Researcher: The target is a TfoX N-terminal domain-containing protein: MPARDDVPHVDLLDRIAADFADDPEVATGTMFRSPGLRVGGKIFAFLGFEGELIAKLPRERTEELVASGVARRVVMGKRTMREWIEFPPRPDRDATLALWRDIAREAHRYVDELRRAG

The starting design is a 68-residue minibinder: MDLDDLAERAFDLAAYQGSQSGLDRLAAGLPDIEVSDDRVSFEFRLADGSRLRIVFTREAVERFLAER

Computed backbone of the complex, before any changes:
Amino acid sequence: MPARDDVPHVDLLDRIAADFADDPEVATGTMFRSPGLRVGGKIFAFLGFEGELIAKLPRERTEELVASGVARRVVMGKRTMREWIEFPPRPDRDATLALWRDIAREAHRYVDELRRAG
Amino acid sequence: MDLDDLAERAFDLAAYQGSQSGLDRLAAGLPDIEVSDDRVSFEFRLADGSRLRIVFTREAVERFLAER
């Protein structure tokens, strides 16, 4: 089976995960043979096989990010997801990390708020 | 819960169960989703080229939300 390292940008996800080292509710894990991040057991971000960050955000925020051209909606067959969007890497690695770090923080906050509200 | 919400929440359930069942190690990417009033069907493509279909009833998704 493909190893975790076969997915592009695992090193970037690892660096992002370190941002949450002080939060015991945050854990790394696997999502469809790809590394991802969970808070309270709920996934908030993971890597796609084509080298994109996939994250869960509130609908209004996903609308803004898609309209600006920063992100694209995730499509699963005929269904376009409303809360899941993908962020291709930027040409520059540092710019990619900066973007993905900010997105992961937003996604963490949203999913953490959802699980606490429920 | 409308069909769009059902699809979103069923994906949360699929992701949770994938980590517990080992599906997260087998599926080669995101699934296709079909949703109706009473169920959500996921079709995963596996690394070996085969396909795996998983079906959650609306009730199973609703139970997951109530418990987690």

Where do they meet?

Modeller: The binder's first helix, following loop and first strand cover target F32, M76 and M81. Around this hydrophobic patch, binder aspartates pair with target K56, R59, R79 and R82. All structures and outcomes here are computed, with no experimental confirmation.

Researcher: What comes of changing the binder's A to V at position 14, S to Y at 19 and R to N at 68?

Modeller: It ranks higher and becomes the parent, the design that further changes build on. Y19 rests against target R38, which serine only grazed. N68 hydrogen-bonds to target K42, already a partner of the old arginine, and V14 makes no lasting contact. The tyrosine may help, but this step cannot separate the changes.

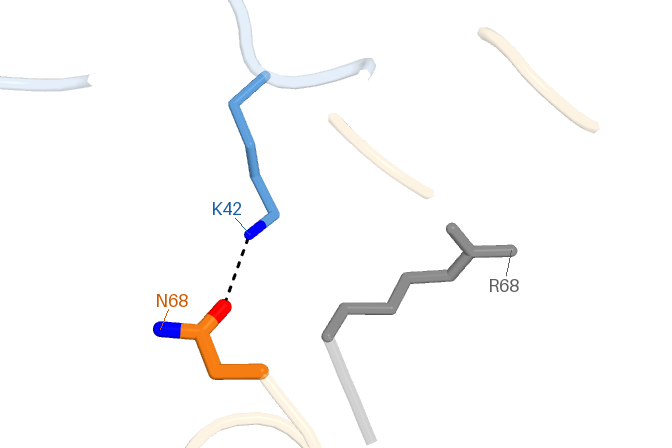
R to N at position 68 beside target K42, with the old side chain gray, the new orange and target residues blue. These views use one predicted model apiece and draw its polar contacts as dashes; the text follows the consensus of the predictions, so the two can differ.

Researcher: And D to P at position 4, A to G at 15 and F to I at 44?

Modeller: That falls far behind, with no reliable placement on the target. In the parent, these positions touch target R79, R82, M31 and F32. Proline removes a salt-bridging charge, and both it and glycine could unsettle the helix.

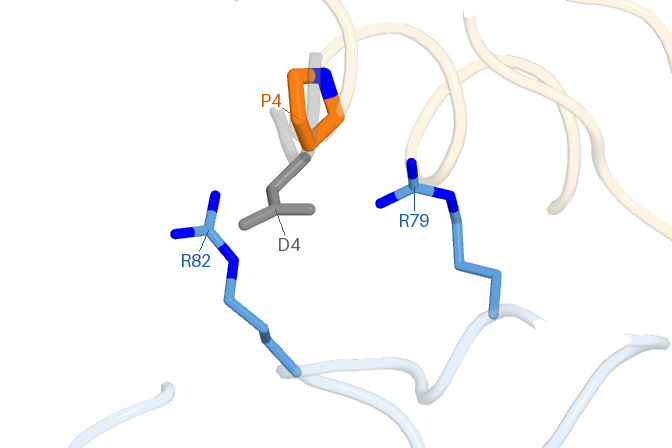
D to P at position 4, overlaid on the parent's pose, near target R79 and R82.

Researcher: What about A to W at position 7, A to F at 28 and P to V at 31?

Modeller: It ranks far lower, and its binding mode is uncertain. The original residues lie against target R79, M1 and M76 respectively, perhaps leaving too little room for the new rings.

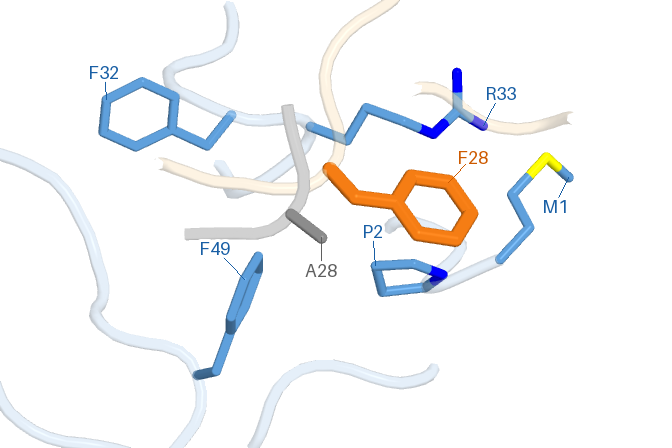
A to F at position 28, near target M1, F32 and R33.

Researcher: D to T at position 32, V to Q at 35 and A to V at 47?

Modeller: The ranking hardly moves, so the parent stays. T32 loses a hydrogen bond to target G77's backbone, Q35 gains one to target R79, and V47 keeps alanine's neighbours. The effects may cancel.

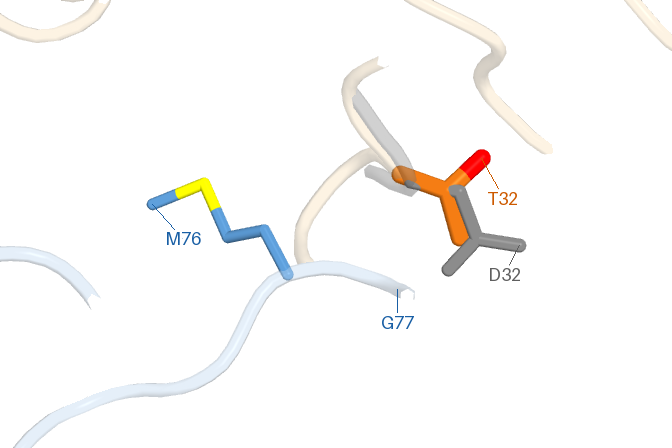
D to T at position 32, beside target M76 and G77.

Researcher: How about F to L at position 11, Y to D at 16 and A to V at 27?

Modeller: This comes out ahead and is the new parent. D16 forms a salt bridge with target K42, where tyrosine only packed. That may outweigh the reduced reach of L11, which keeps just target M76 from phenylalanine's broad footprint. V27 still meets target F32.

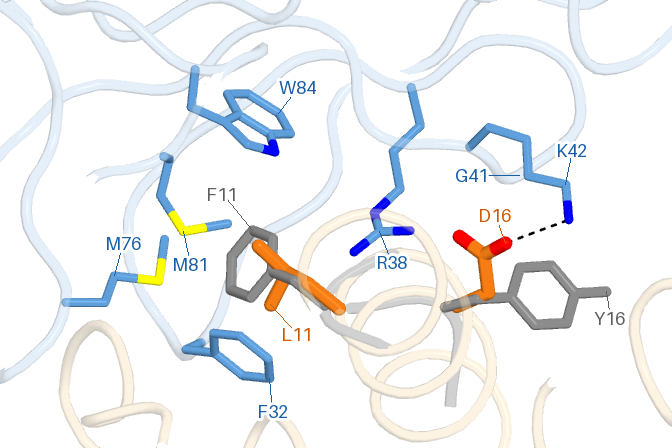
F to L at position 11 and Y to D at 16, with target F32, K42 and M76.

Researcher: A to L at position 47 alone?

Modeller: It is predicted to strengthen binding and is kept. Alanine only brushed target M1, whereas leucine lies against M1 and R33, plausibly suiting their nonpolar stretches. Binder L11 also gains target F32, and binder D16 pairs with target R38.

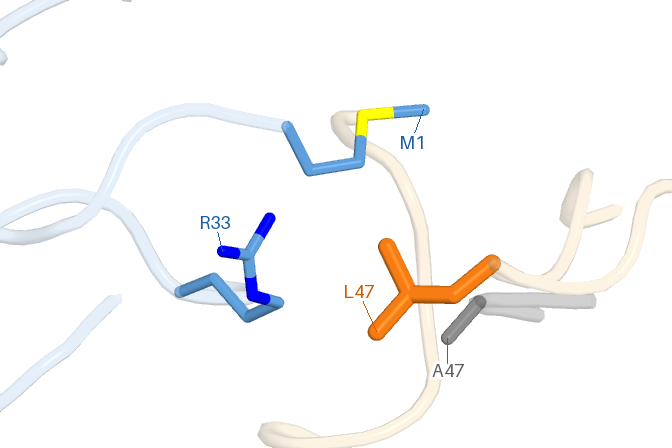
A to L at position 47, with target M1 and R33.

Researcher: D to S at position 2?

Modeller: It ranks about level and is not kept. Aspartate only grazes target R59 and serine has no steady partner, so there seems little to lose.

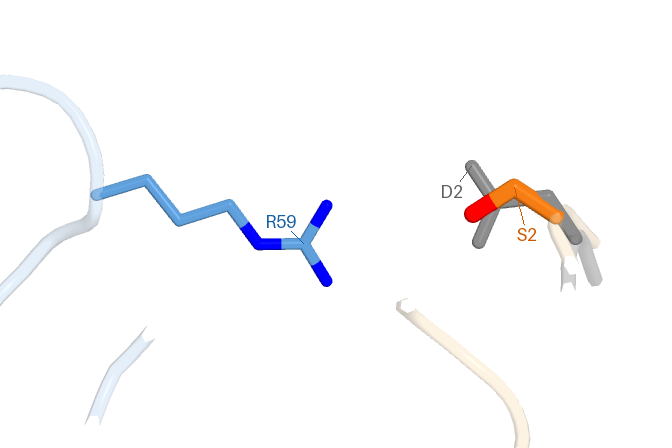
D to S at position 2, near target R59.

Researcher: D to P at position 4, E to M at 8 and D to P at 32?

Modeller: Predicted binding weakens sharply, leaving no dependable pose. The parent's D4 pairs with target R79 and R82, while its E8 and D32 hydrogen-bond to target backbone. The replacement side chains cannot supply those bonds, which probably contributes.

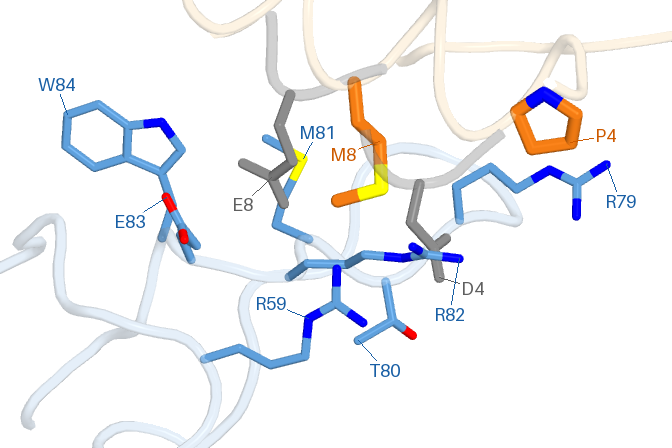
E to M at position 8 and D to P at 4, near target R79, R82 and E83.

Researcher: What happens with A to L at position 28, L to F at 30 and R to K at 45?

Modeller: It ranks lower. F30 reaches target F49 and I54 but leaves M76, and both binder L28 and L47 are now off target M1. K45, like the arginine, has no steady contact. The new packing may be a poor trade.

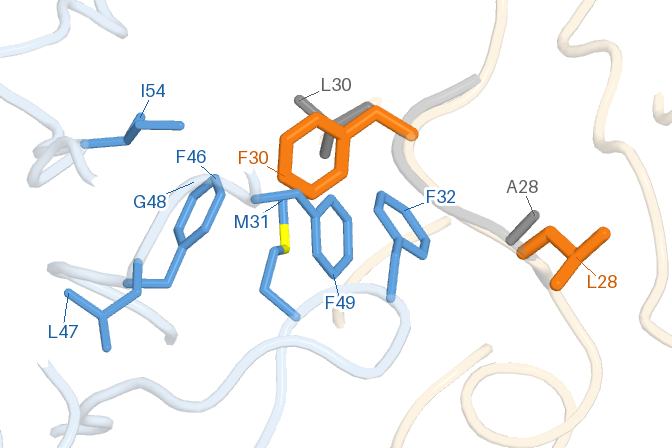
L to F at position 30 and A to L at 28, near target F32, F46, F49 and I54.

Researcher: D to N at positions 4 and 12, with D to E at 32?

Modeller: That comes out far behind. The asparagines still make hydrogen bonds, but the salt bridges from these positions to target R79, R82 and K56 vanish, suggesting that charge matters. E32 also loses the bond to target G77, so the blame is uncertain.

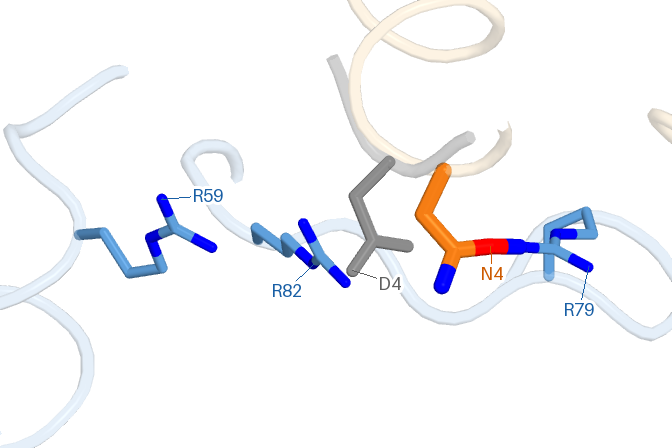
D to N at position 4, with target R59, R79 and R82.

Researcher: G to A at position 18?

Modeller: The prediction is essentially unchanged, and glycine stays. Alanine adds contact with target F32, but binder V14 loses it and binder D16 parts from target R38, possibly offsetting the gain.

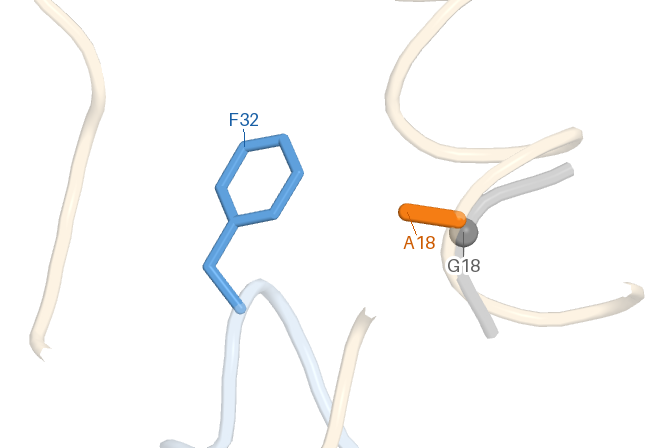
G to A at position 18, beside target F32.

Researcher: E to Y at position 8, D to P at 16 and Y to R at 19?

Modeller: It ranks far lower and cannot be placed reliably. Gone are the acids that bond to the backbone of target R82 and E83 and pair with R38 and K42. Proline may also bend the helix, and R19 could repel target R38.

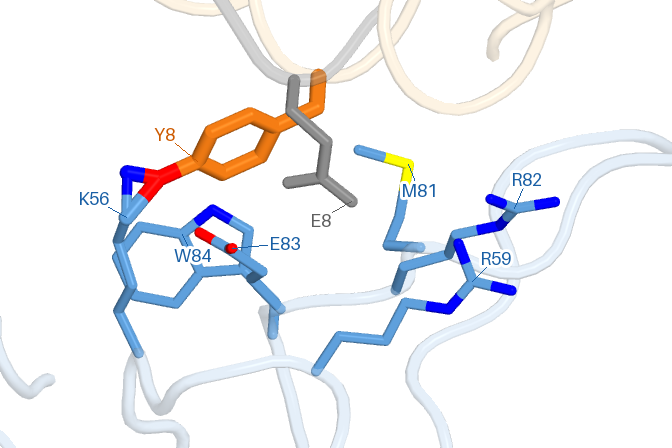
E to Y at position 8, near target M81, R82 and E83.

Researcher: L to W at position 23 and D to A at 32?

Modeller: This ranks higher and becomes the parent. Position 23 has no steady target contact before or after, and A32 gives up the bond to target G77. Binder A28 gains a backbone hydrogen bond to target R33, but the contacts do not clearly explain the improvement.

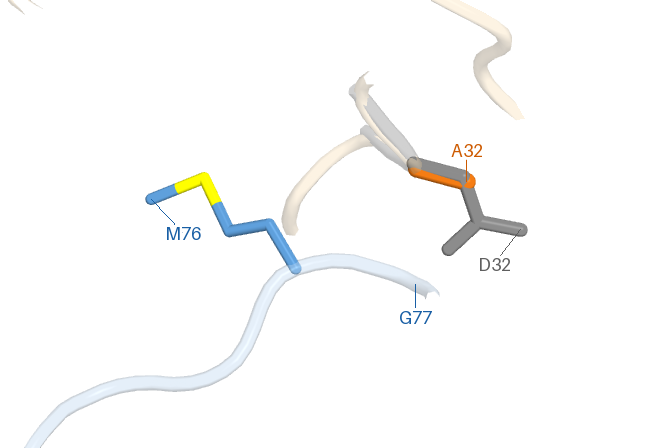
D to A at position 32, beside target M76 and G77.

Researcher: D to H at position 2, A to G at 32 and L to F at 47?

Modeller: It falls far behind. The changed positions offer little explanation: F47 still meets target R33, and the others remain marginal. Binder D24 loses hydrogen bonds to the backbone of target F32 and R33, so its loop may be disturbed.

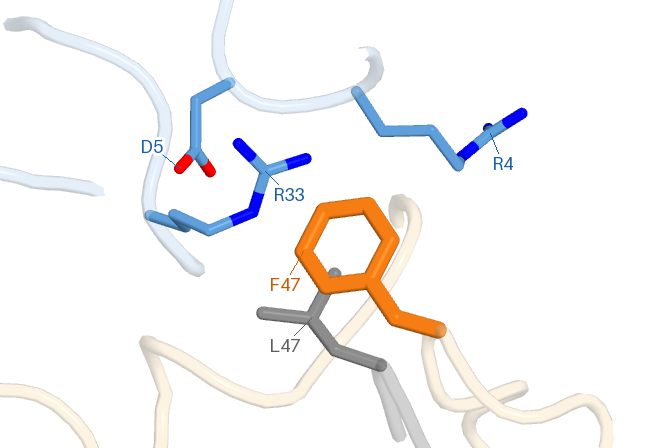
L to F at position 47, near target R4, D5 and R33.

Researcher: E to D at position 8, V to I at 14 and L to R at 47?

Modeller: Binding is predicted to weaken greatly. The shorter D8 keeps its hydrogen bonds but no longer packs against target M81, R82 and E83, and R47 brings positive charge beside target R33. Either could hurt. I14 retains contact with target F32.

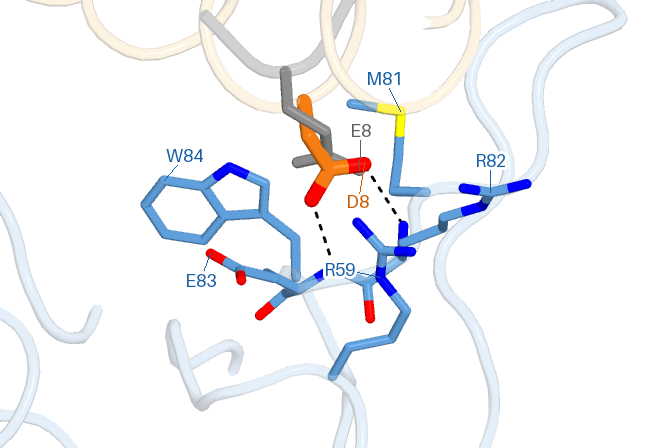
E to D at position 8, with target M81, R82 and E83.

Researcher: R to Y at position 9, D to L at 12 and I to W at 33?

Modeller: That ranks far lower, without a trustworthy pose. It removes the salt-bridge partners of target E83 and K56. Tryptophan may also crowd the spot where binder I33 pairs backbone to backbone with target M76.

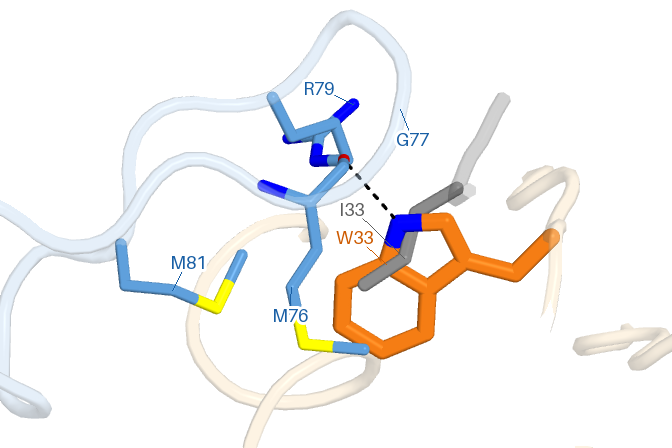
I to W at position 33, near target M76, R79 and M81.

Researcher: D to R at position 4, A to F at 15 and L to Y at 47?

Modeller: It comes out far behind, its placement unresolved. Binder R4 would face target R79 and R82 with like charge, while the rings may not fit where alanine meets target M31 and F32 and leucine meets R33.

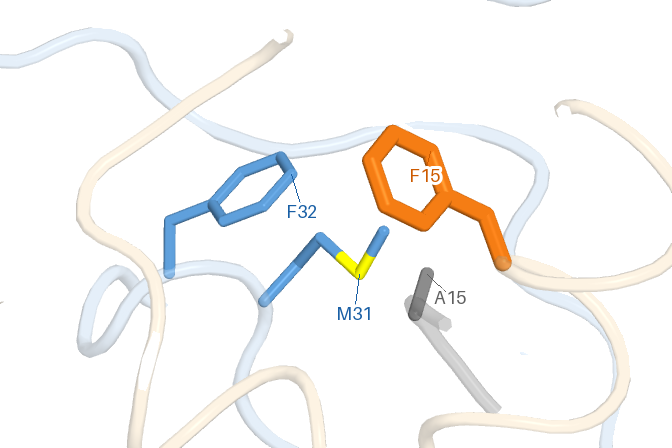
A to F at position 15, beside target M31 and F32.

Researcher: Which design is best overall?

Modeller: The parent carrying V14, Y19, N68, L11, D16, V27, L47, W23 and A32, which ranks far above the start with a confidently predicted interface: MDLDDLAERALDLVADQGYQSGWDRLVAGLPAIEVSDDRVSFEFRLLDGSRLRIVFTREAVERFLAEN

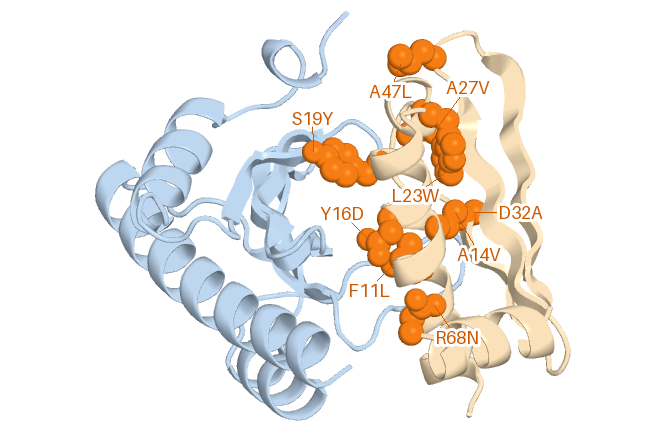
The final complex, target pale blue and binder pale orange, with side chains that differ from the start as orange spheres.

Researcher: What does this target want from a binder?

Modeller: The predictions favor an acidic helix facing the target's basic rim: binder D4 against R79 and R82, D12 against K56, and D16 against R38 and K42. At binder position 8, glutamate appears long enough both to pack and to bond to target backbone.

The target's M31, F32 and M76 patch suits small to medium nonpolar residues, such as binder L11, A15, V27, L30 and I33. Binder Y19 covers target R38, and binder D24 and I33 supply backbone pairing. Leucine at 47, against target R33, is the only gain shown by a lone change.

The predictions disfavor removing those helix acids, adding helix prolines, placing arginine beside target arginines, and putting large rings at packed positions. Those warnings are inferences, since each comes from changes made together.